# Nanobody designs against a HicA family toxin

The target is a type II toxin-antitoxin system HicA family toxin.

Target sequence: MPKLAPLDWKRLVRVFEADGFTIDHHHGSHIVMVKDGVPRPVVIPKRKDVARFIIANNMRTAGMTKERFFKLLDG

Starting nanobody, numbered sequentially along the chain: DVQLQESGGGSVQAGGSLTLSCTASGLTSNTYWLGWYRQAPGKERELIATIAYDGRALYKDSVQGRFIITRDNTGDNTKSTVTLQMNRLKPEDTAVYYCNTHDIISGVQTWGQGTRVTVSS

Predicted starting complex, target first:
């Protein structure tokens, strides 16, 4: 199984959109995304190299496994 | 520093309603989401509802449609009161309910002491 690595924020937004999240708003250099039934937002900093721990925290928020994440990341 | 004062809670029979309240002070911006976690005996603490400064509310599926979270802010962004109206309560809603603040930009969280809710059948 591949390990999480830093990723561009635009790819992350697409992954979470594919998982049913929608962009709620932008707050400065961050994108806030929400999904019905998920009681906490996904928050993505607008960086080309979003850190692994931020990705992992957002996956935990979404209830997303590593397997699902990589499937959505690569299509 | 954020300080929380919680109130409400108690015992009710199934089908009843209860209201929890939490006042947060010492807020420094409009980036704090406020909400409730709950922890039933022998279970892990779970997040059930949050509300943004502008009133956007998010709910866990298990409480969607039964619980209503609302928020009133002071005009200077330093205080908020959140209210959790819990309707059509079930015995499985029995838990300690913890008020929580979460600055979604910095990641900083503050927790209340907890309020016991008991729902008997």
């Amino acid at each position: 199984m591949p390990k999480l690595a830093p990723l561009d924020w635009k790819r992350l937004v697409r992954v979470f959109e594919a998982d049913g999240f929608t962009i709620d708003h932008h707050h400065g250099s961050h994108i806030v995304m929400v999904k019905d039934g998920v009681p906490r937002p996904v928050v993505i900093p607008k960086r080309k190299d979003v850190a692994r721990f931020i990705i992992a925290n957002n996956m935990r928020t979404a209830g997303m496994t590593k397997e699902r994440f990589f499937k959505l990341l690569d299509g | 520093d954020v300080q929380l004062q919680e109130s409400g809670g108690g015992s009710v029979q199934a089908g009843g309603s209860l209201t929890l309240s939490c006042t947060a002070s010492g807020l420094t911006s409009n980036t704090y989401w406020l909400g409730w976690y709950r922890q039933a005996p022998g279970k892990e603490r779970e997040l059930i509802a949050t509300i943004a400064y502008d009133g956007r509310a998010l709910y866990k599926d298990s409480v969607q449609g039964r619980f209503i979270i609302t928020r009133d802010n002071t005009g200077d962004n330093t205080k908020s009161t959140v209210t959790l109206q819990m309707n059509r309560l079930k015995p499985e809603d029995t838990a300690v309910y913890y008020c929580n603040t979460h600055d979604i930009i910095s990641g900083v969280q503050t927790w209340g002491q907890g309020t016991r809710v008991t729902v008997s059948s």

None of these binders has been made or tested; all structures and binding effects are predictions.

## Design 1

The binder's CDR3 takes I to L at positions 104 and 105. In the starting parent, I104 rests against target V43, and I105 against target H27 and H30. With both substitutions applied, binding is presumably reduced, and the parent stays. The complex cannot be modelled reliably. Leucine is equally hydrophobic but branches farther from the backbone, so shape may matter at one or both sites.

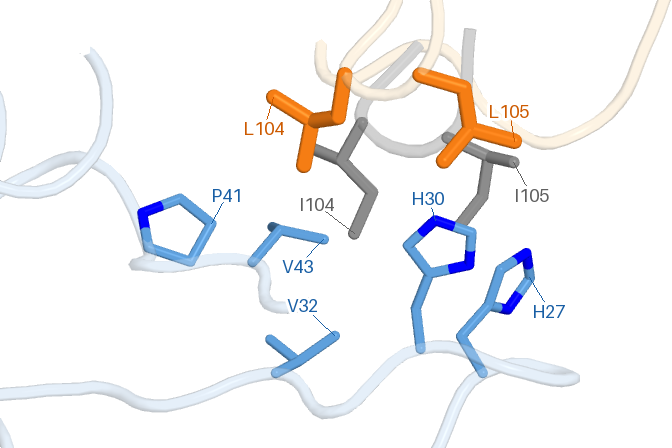
I to L at positions 104 and 105 near target H27, H30, V32, P41 and V43, with old side chains gray, new ones orange and target residues blue. Each close-up shows one of several predicted models, with close polar atoms joined by dashes; the description keeps to bonds found in a majority of the models.

## Design 2

CDR2 takes L to M at position 58 and Y to D at position 59. Binder L58 lies against target V34, P39, R40 and P41, while Y59 grazes target G37, V38 and P39. The sequence containing this pair is predicted to bind more loosely and is set aside. Its placement is uncertain. Flexible methionine may fit the patch poorly, or the new charge may be unwelcome.

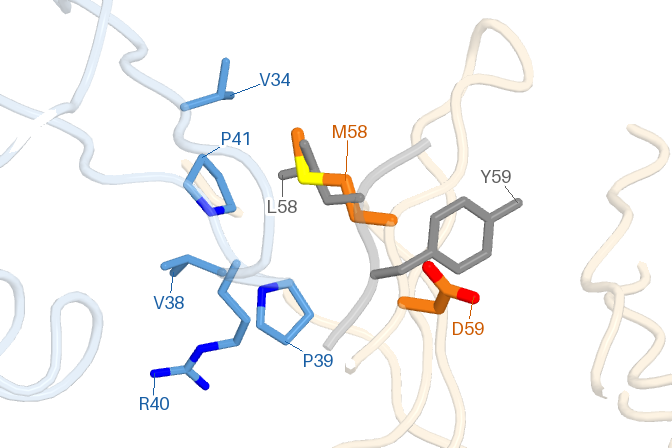
L to M at position 58 and Y to D at position 59, with target V34 and V38 through P41.

## Design 3

The substitutions are T to S at position 50 in CDR2 and H to R at position 102 in CDR3. Binder T50 hydrogen-bonds to the backbone of target P39, and H102 touches target R40. Due to this pair, the predicted interaction is reinforced, and this design becomes the parent.

S50 keeps the hydrogen bond with one methyl group fewer. R102 lies against target R40, bringing like charges together. Arginines can stack despite their repulsion, but the contacts do not explain the gain or show which substitution supplies it.

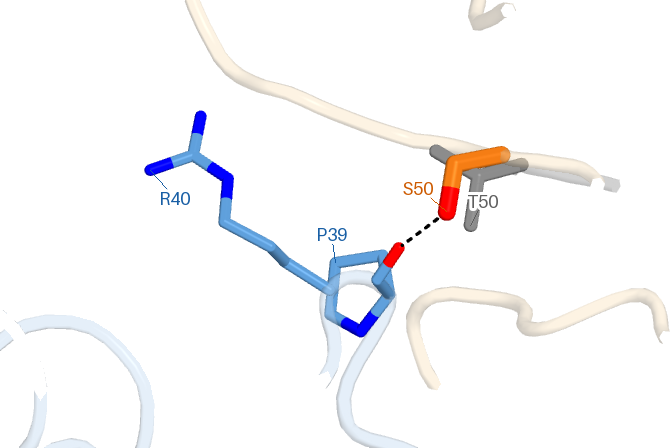
T to S at position 50, with target P39 and R40.

## Design 4

This design has T to V at position 31 in CDR1 and Y to H at position 59. Binder T31 touches target H27, and in this parent Y59 forms a backbone-to-backbone hydrogen bond with target V38. The predicted binding call is a loss, so the parent stays. No dependable arrangement emerges. Valine removes a hydroxyl beside the target histidine, which could matter, though H59 may also contribute.

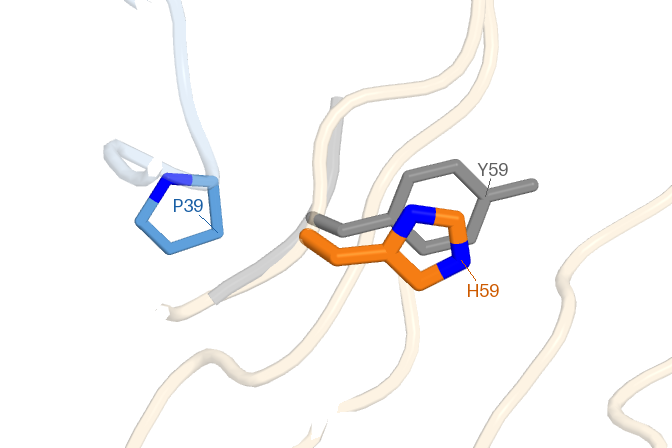
Y to H at position 59, with target P39.

## Design 5

The single substitution is I to S at position 105, where the binder's isoleucine meets target H27 and H30. For this change, the model expects binding to fall, and I105 is kept. The binder's position on the target becomes unclear. Serine is probably too small and polar to cover the histidine rings.

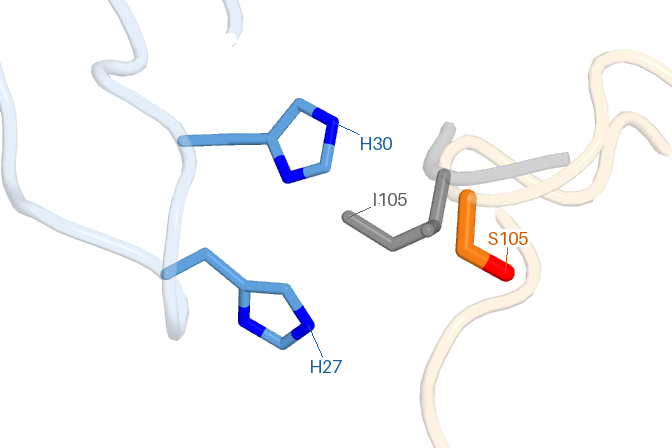
I to S at position 105, with target H27 and H30.

## Design 6

CDR2 takes R to K at position 56 and Y to G at position 59. Binder R56 forms a salt bridge with target D24, and Y59 has its backbone bond to target V38. With these applied, binding is presumably reduced, and neither is carried forward. The modelled complex is unreliable. Lysine keeps the charge but lacks arginine's forked hydrogen-bonding tip, while glycine may loosen the backbone.

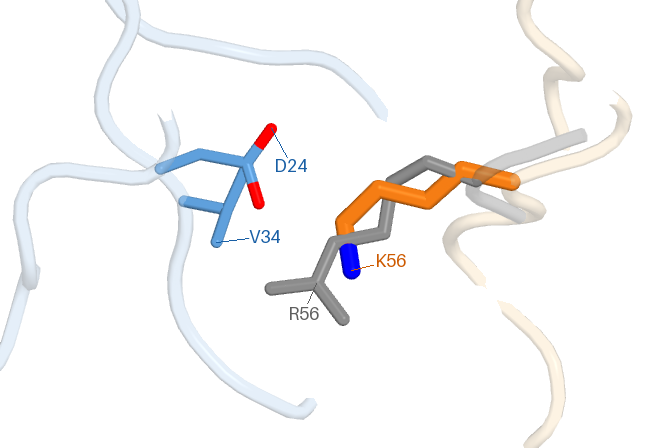
R to K at position 56, with target D24 and V34.

## Design 7

Here the binder has Y to V at position 59 and I to H at position 105. Y59 bonds to target V38 through its backbone, and I105 sits against target H27 and H30. The sequence containing both is predicted to bind more loosely, leaving the parent in place. New contacts cannot be assigned. A polar residue at 105 may again be the problem, although V59 is not ruled out.

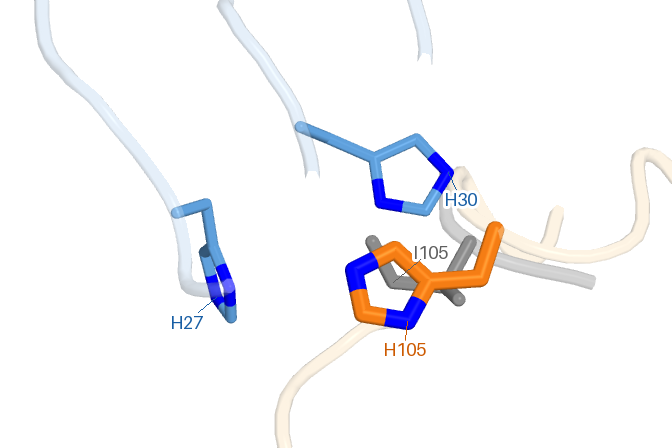
I to H at position 105, with target H27 and H30.

## Design 8

CDR1 takes W to M at position 33, where the binder's tryptophan lies against target P41. Due to this substitution, the predicted interaction is severely undermined, and W33 stays. The model finds no convincing placement. Proline rings sit well on aromatic faces, and methionine probably cannot replace that broad, rigid surface.

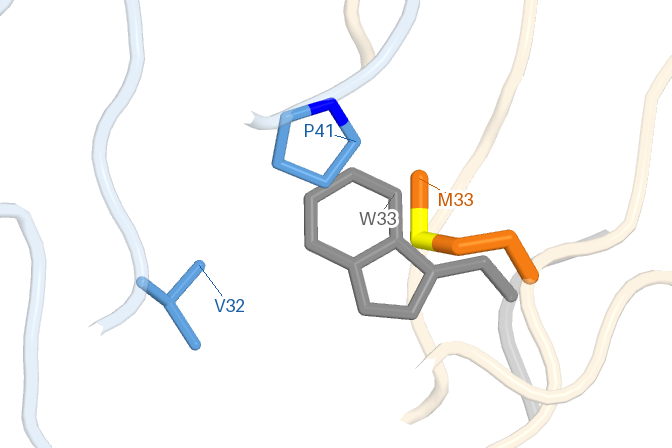
W to M at position 33, with target V32 and P41.

## Design 9

The substitutions are T to Y at position 31 and R to Y at position 102. Binder T31 touches target H27, and R102 lies against target R40. The predicted binding call is a loss, and the parent is retained.

Each tyrosine keeps its predecessor's partner. Binder Q109 gains a hydrogen bond to target R40, but I105 loses contact with target H27. The bulky Y31 may crowd that histidine, though the two substitutions cannot be separated. Removing the like-charge pairing does not make this design better.

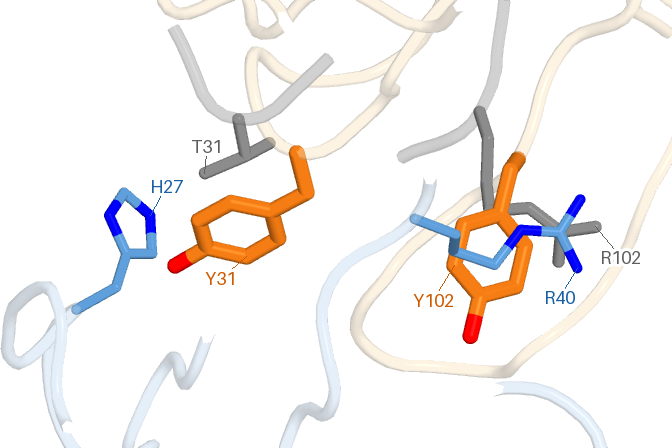
T to Y at position 31 and R to Y at position 102, with target H27 and R40.

## Design 10

This design has L to S at position 58, replacing the binder side chain that spans target V34, P39, R40 and P41. The model expects binding to fall sharply, so L58 stays. No trustworthy complex results. Serine likely leaves this largely nonpolar patch uncovered.

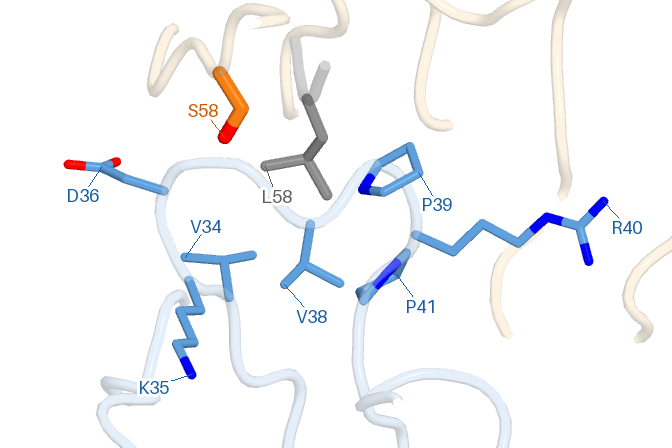
L to S at position 58, with target V34, K35, D36 and V38 through P41.

## Design 11

The substitution is L to I at position 58, the binder's contact with target V34 and P39 through P41. With it applied, binding is presumably much reduced, and the parent stays. The binding arrangement is again unresolved. Isoleucine matches leucine in size and hydrophobicity, so the patch appears to need leucine's particular branching.

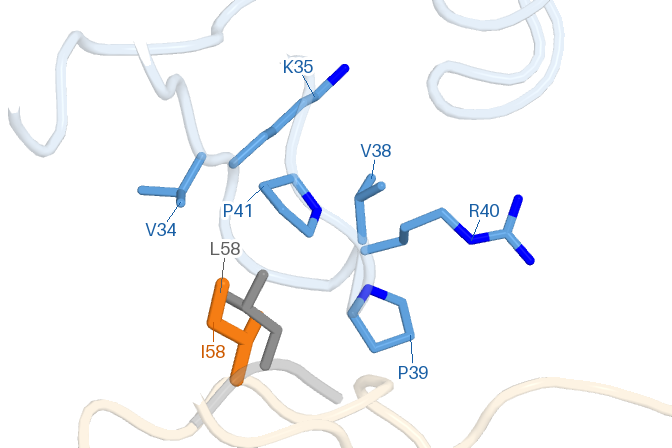
L to I at position 58, with target V34, K35 and V38 through P41.

## Design 12

CDR1 takes T to S at position 31, where the binder's threonine touches target H27. The sequence containing S31 is predicted to bind more tightly and becomes the parent.

S31 still touches target H27, while binder Y37 loses its hydrogen bond to target R40. These contacts do not account for the gain. An unbranched polar side chain may simply settle more easily beside the histidine.

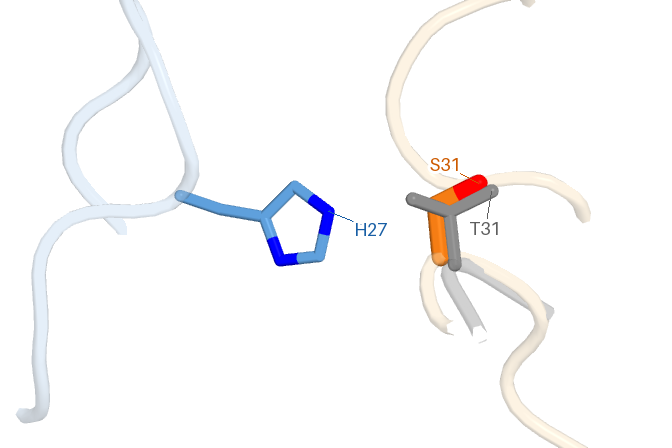
T to S at position 31, with target H27.

## Design 13

The substitution is Y to L at position 59. In this parent, binder Y59 only brushes target G37, V38 and P39. The predicted interaction is essentially undisturbed, and the parent is kept. L59 makes the same glancing contacts, suggesting that the aromatic ring adds little here.

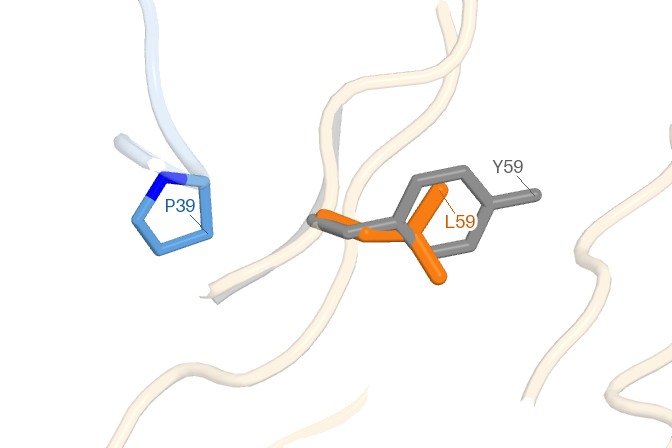
Y to L at position 59, with target P39.

## Design 14

CDR2 takes S to A at position 50 and Y to G at position 59. Binder S50 hydrogen-bonds to the backbone of target P39, and Y59 skims target G37 through P39. The predicted binding call is a large loss, and both are dropped. The placement is doubtful. Alanine has no hydroxyl to make the bond, but extra flexibility from G59 could also be responsible.

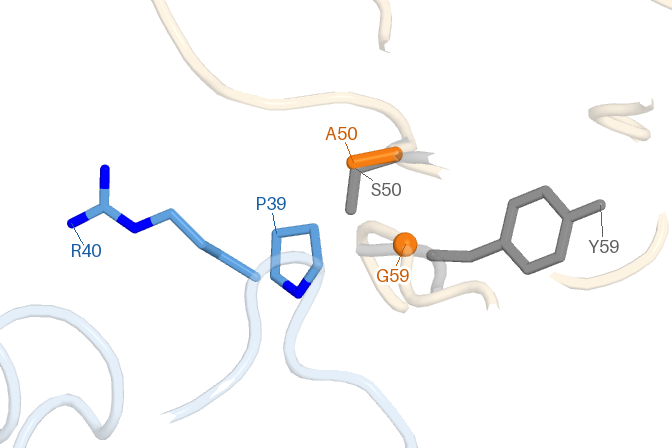
S to A at position 50 and Y to G at position 59, overlaid on the parent's pose, with target P39 and R40.

## Design 15

This design has W to Y at position 33 and R to H at position 56. Binder W33 covers target P41, while R56 lies against target D24 and forms a salt bridge with it. The model expects binding to fall steeply, so the parent stays. No clear complex emerges. Tyrosine offers a smaller aromatic face and histidine is shorter and mostly uncharged, so either contact could suffer.

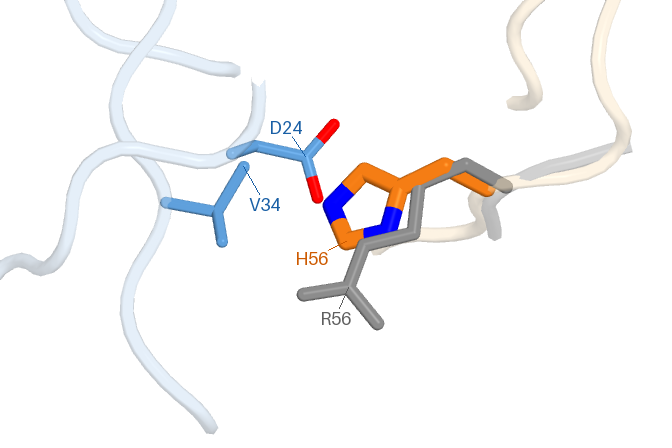
R to H at position 56, overlaid on the parent's pose, with target D24 and V34.

## Design 16

CDR2 takes D to P at position 54, where the binder has no persistent contact with the target. With this applied, binding is presumably much reduced, and D54 stays. The model cannot place the binder securely, and no direct contact explains why. Proline restricts the backbone and may distort CDR2 in this parent.

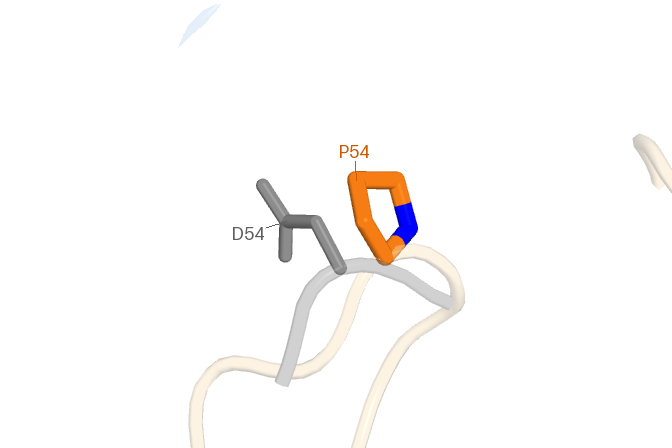
D to P at position 54, with no target residue near enough to draw.

## Design 17

The substitutions are R to G at position 56 and I to L at position 105. Binder R56 pairs with target D24, and I105 rests on target H27 and H30. The sequence containing both is predicted to bind far more loosely and is set aside. Its contacts are uncertain. Glycine cannot form the salt bridge, and leucine may fit the histidines less well, but their shares of the loss are unknown.

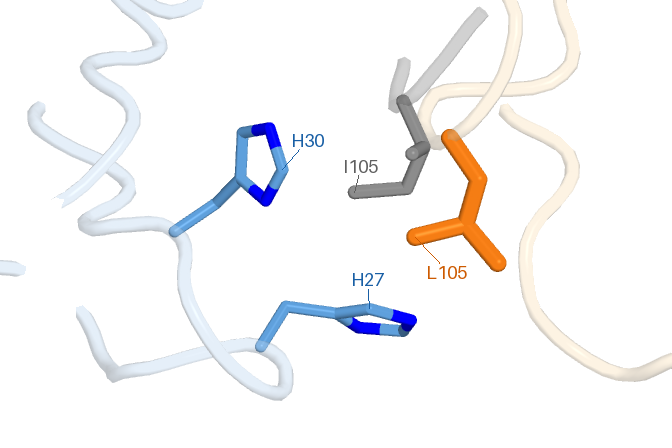
I to L at position 105, overlaid on the parent's pose, with target H27 and H30.

## Design 18

This design has S to N at position 31 and A to G at position 52 in CDR2. Binder S31 touches target H27, while A52 has no lasting target contact. Due to this pair, the predicted interaction is strongly reinforced, and this design becomes the parent.

N31 hydrogen-bonds to target H27, plausibly because its amide reaches farther than serine's hydroxyl. Binder Y37 regains its hydrogen bond to target R40, and I104 now also touches target H27. G52 makes no steady contact but may let CDR2 adjust, so neither substitution can take sole credit.

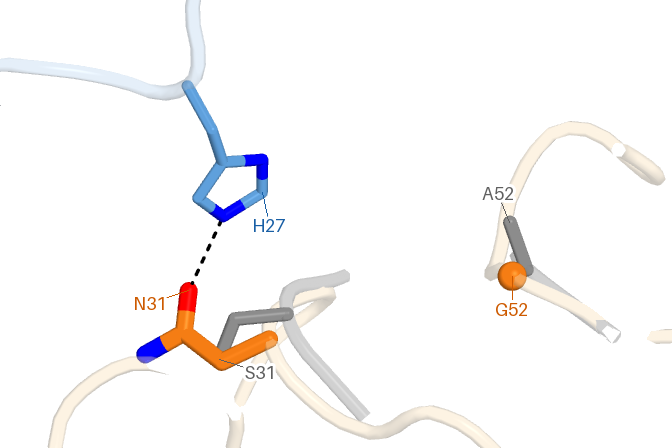
S to N at position 31 and A to G at position 52, with target H27.

## Design 19

CDR2 takes D to P at position 54 and Y to L at position 59. Binder D54 has no regular target partner, and Y59 grazes target G37 through P39. The predicted binding call is no appreciable change, and the parent is kept.

P54 touches target H25, and L59 stays peripheral. Binder R56 leaves target D24 for a salt bridge with target D36 and contact with V34. Binder N30 gains a hydrogen bond to target H27 through a backbone group, while R102 loses contact with target R40. These exchanges may balance out. Proline's cost evidently depends on context, and nearby G52 may help accommodate it here.

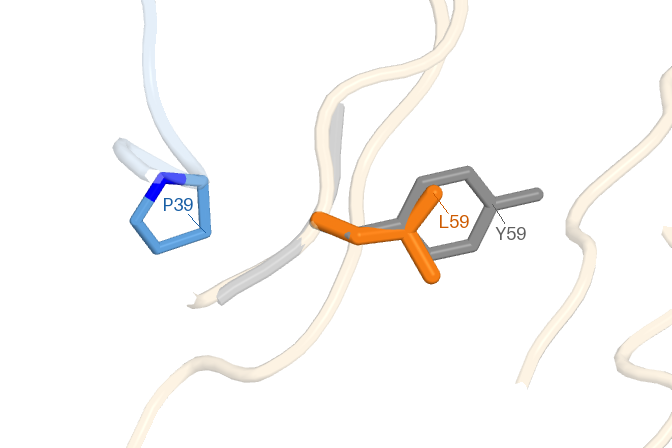
Y to L at position 59, with target P39.

## What the target wants from a binder

Design 18 is the best overall, with predicted binding far better than the start and a moderately confident modelled interface. It carries T to N at position 31, T to S at position 50, A to G at position 52 and H to R at position 102.

Final sequence: DVQLQESGGGSVQAGGSLTLSCTASGLTSNNYWLGWYRQAPGKERELIASIGYDGRALYKDSVQGRFIITRDNTGDNTKSTVTLQMNRLKPEDTAVYYCNTRDIISGVQTWGQGTRVTVSS

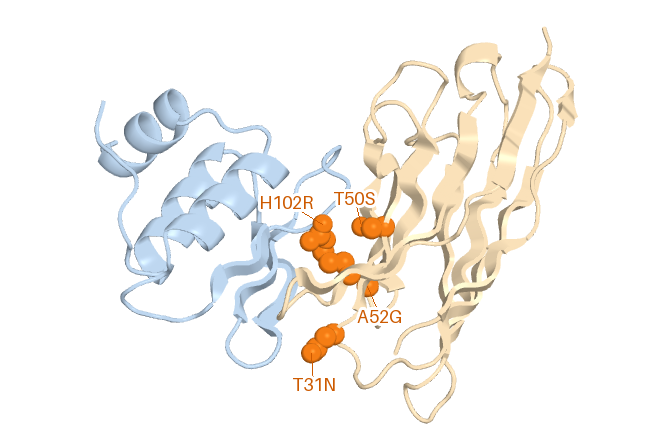
The final complex, with the target pale blue, the binder pale orange and side chains that differ from the start as orange spheres.

The predictions favor closely fitted nonpolar cover for target V34 and P39 through P41, supplied by leucine at binder position 58 and tryptophan at 33. Binder framework residues Y37, L47 and K60 also meet this loop, though none is varied. Around target H27, H30 and V43, the favored arrangement is a small polar residue at binder position 31, with isoleucines at 104 and 105. The best design has N31 together with G52.

The predictions also favor keeping a hydroxyl at binder position 50 for the target P39 backbone, arginine at 56 near a target aspartate, and arginine at 102 beside target R40. That evidence comes only from paired substitutions. Binder position 59 tolerates leucine as well as tyrosine.

The changes to avoid, by these predictions, are shrinking or rebranching binder L58, removing the aromatic face of W33 and putting a small polar residue at 105. Proline at 54 is risky, since it is tolerated in only one of the two backgrounds tried.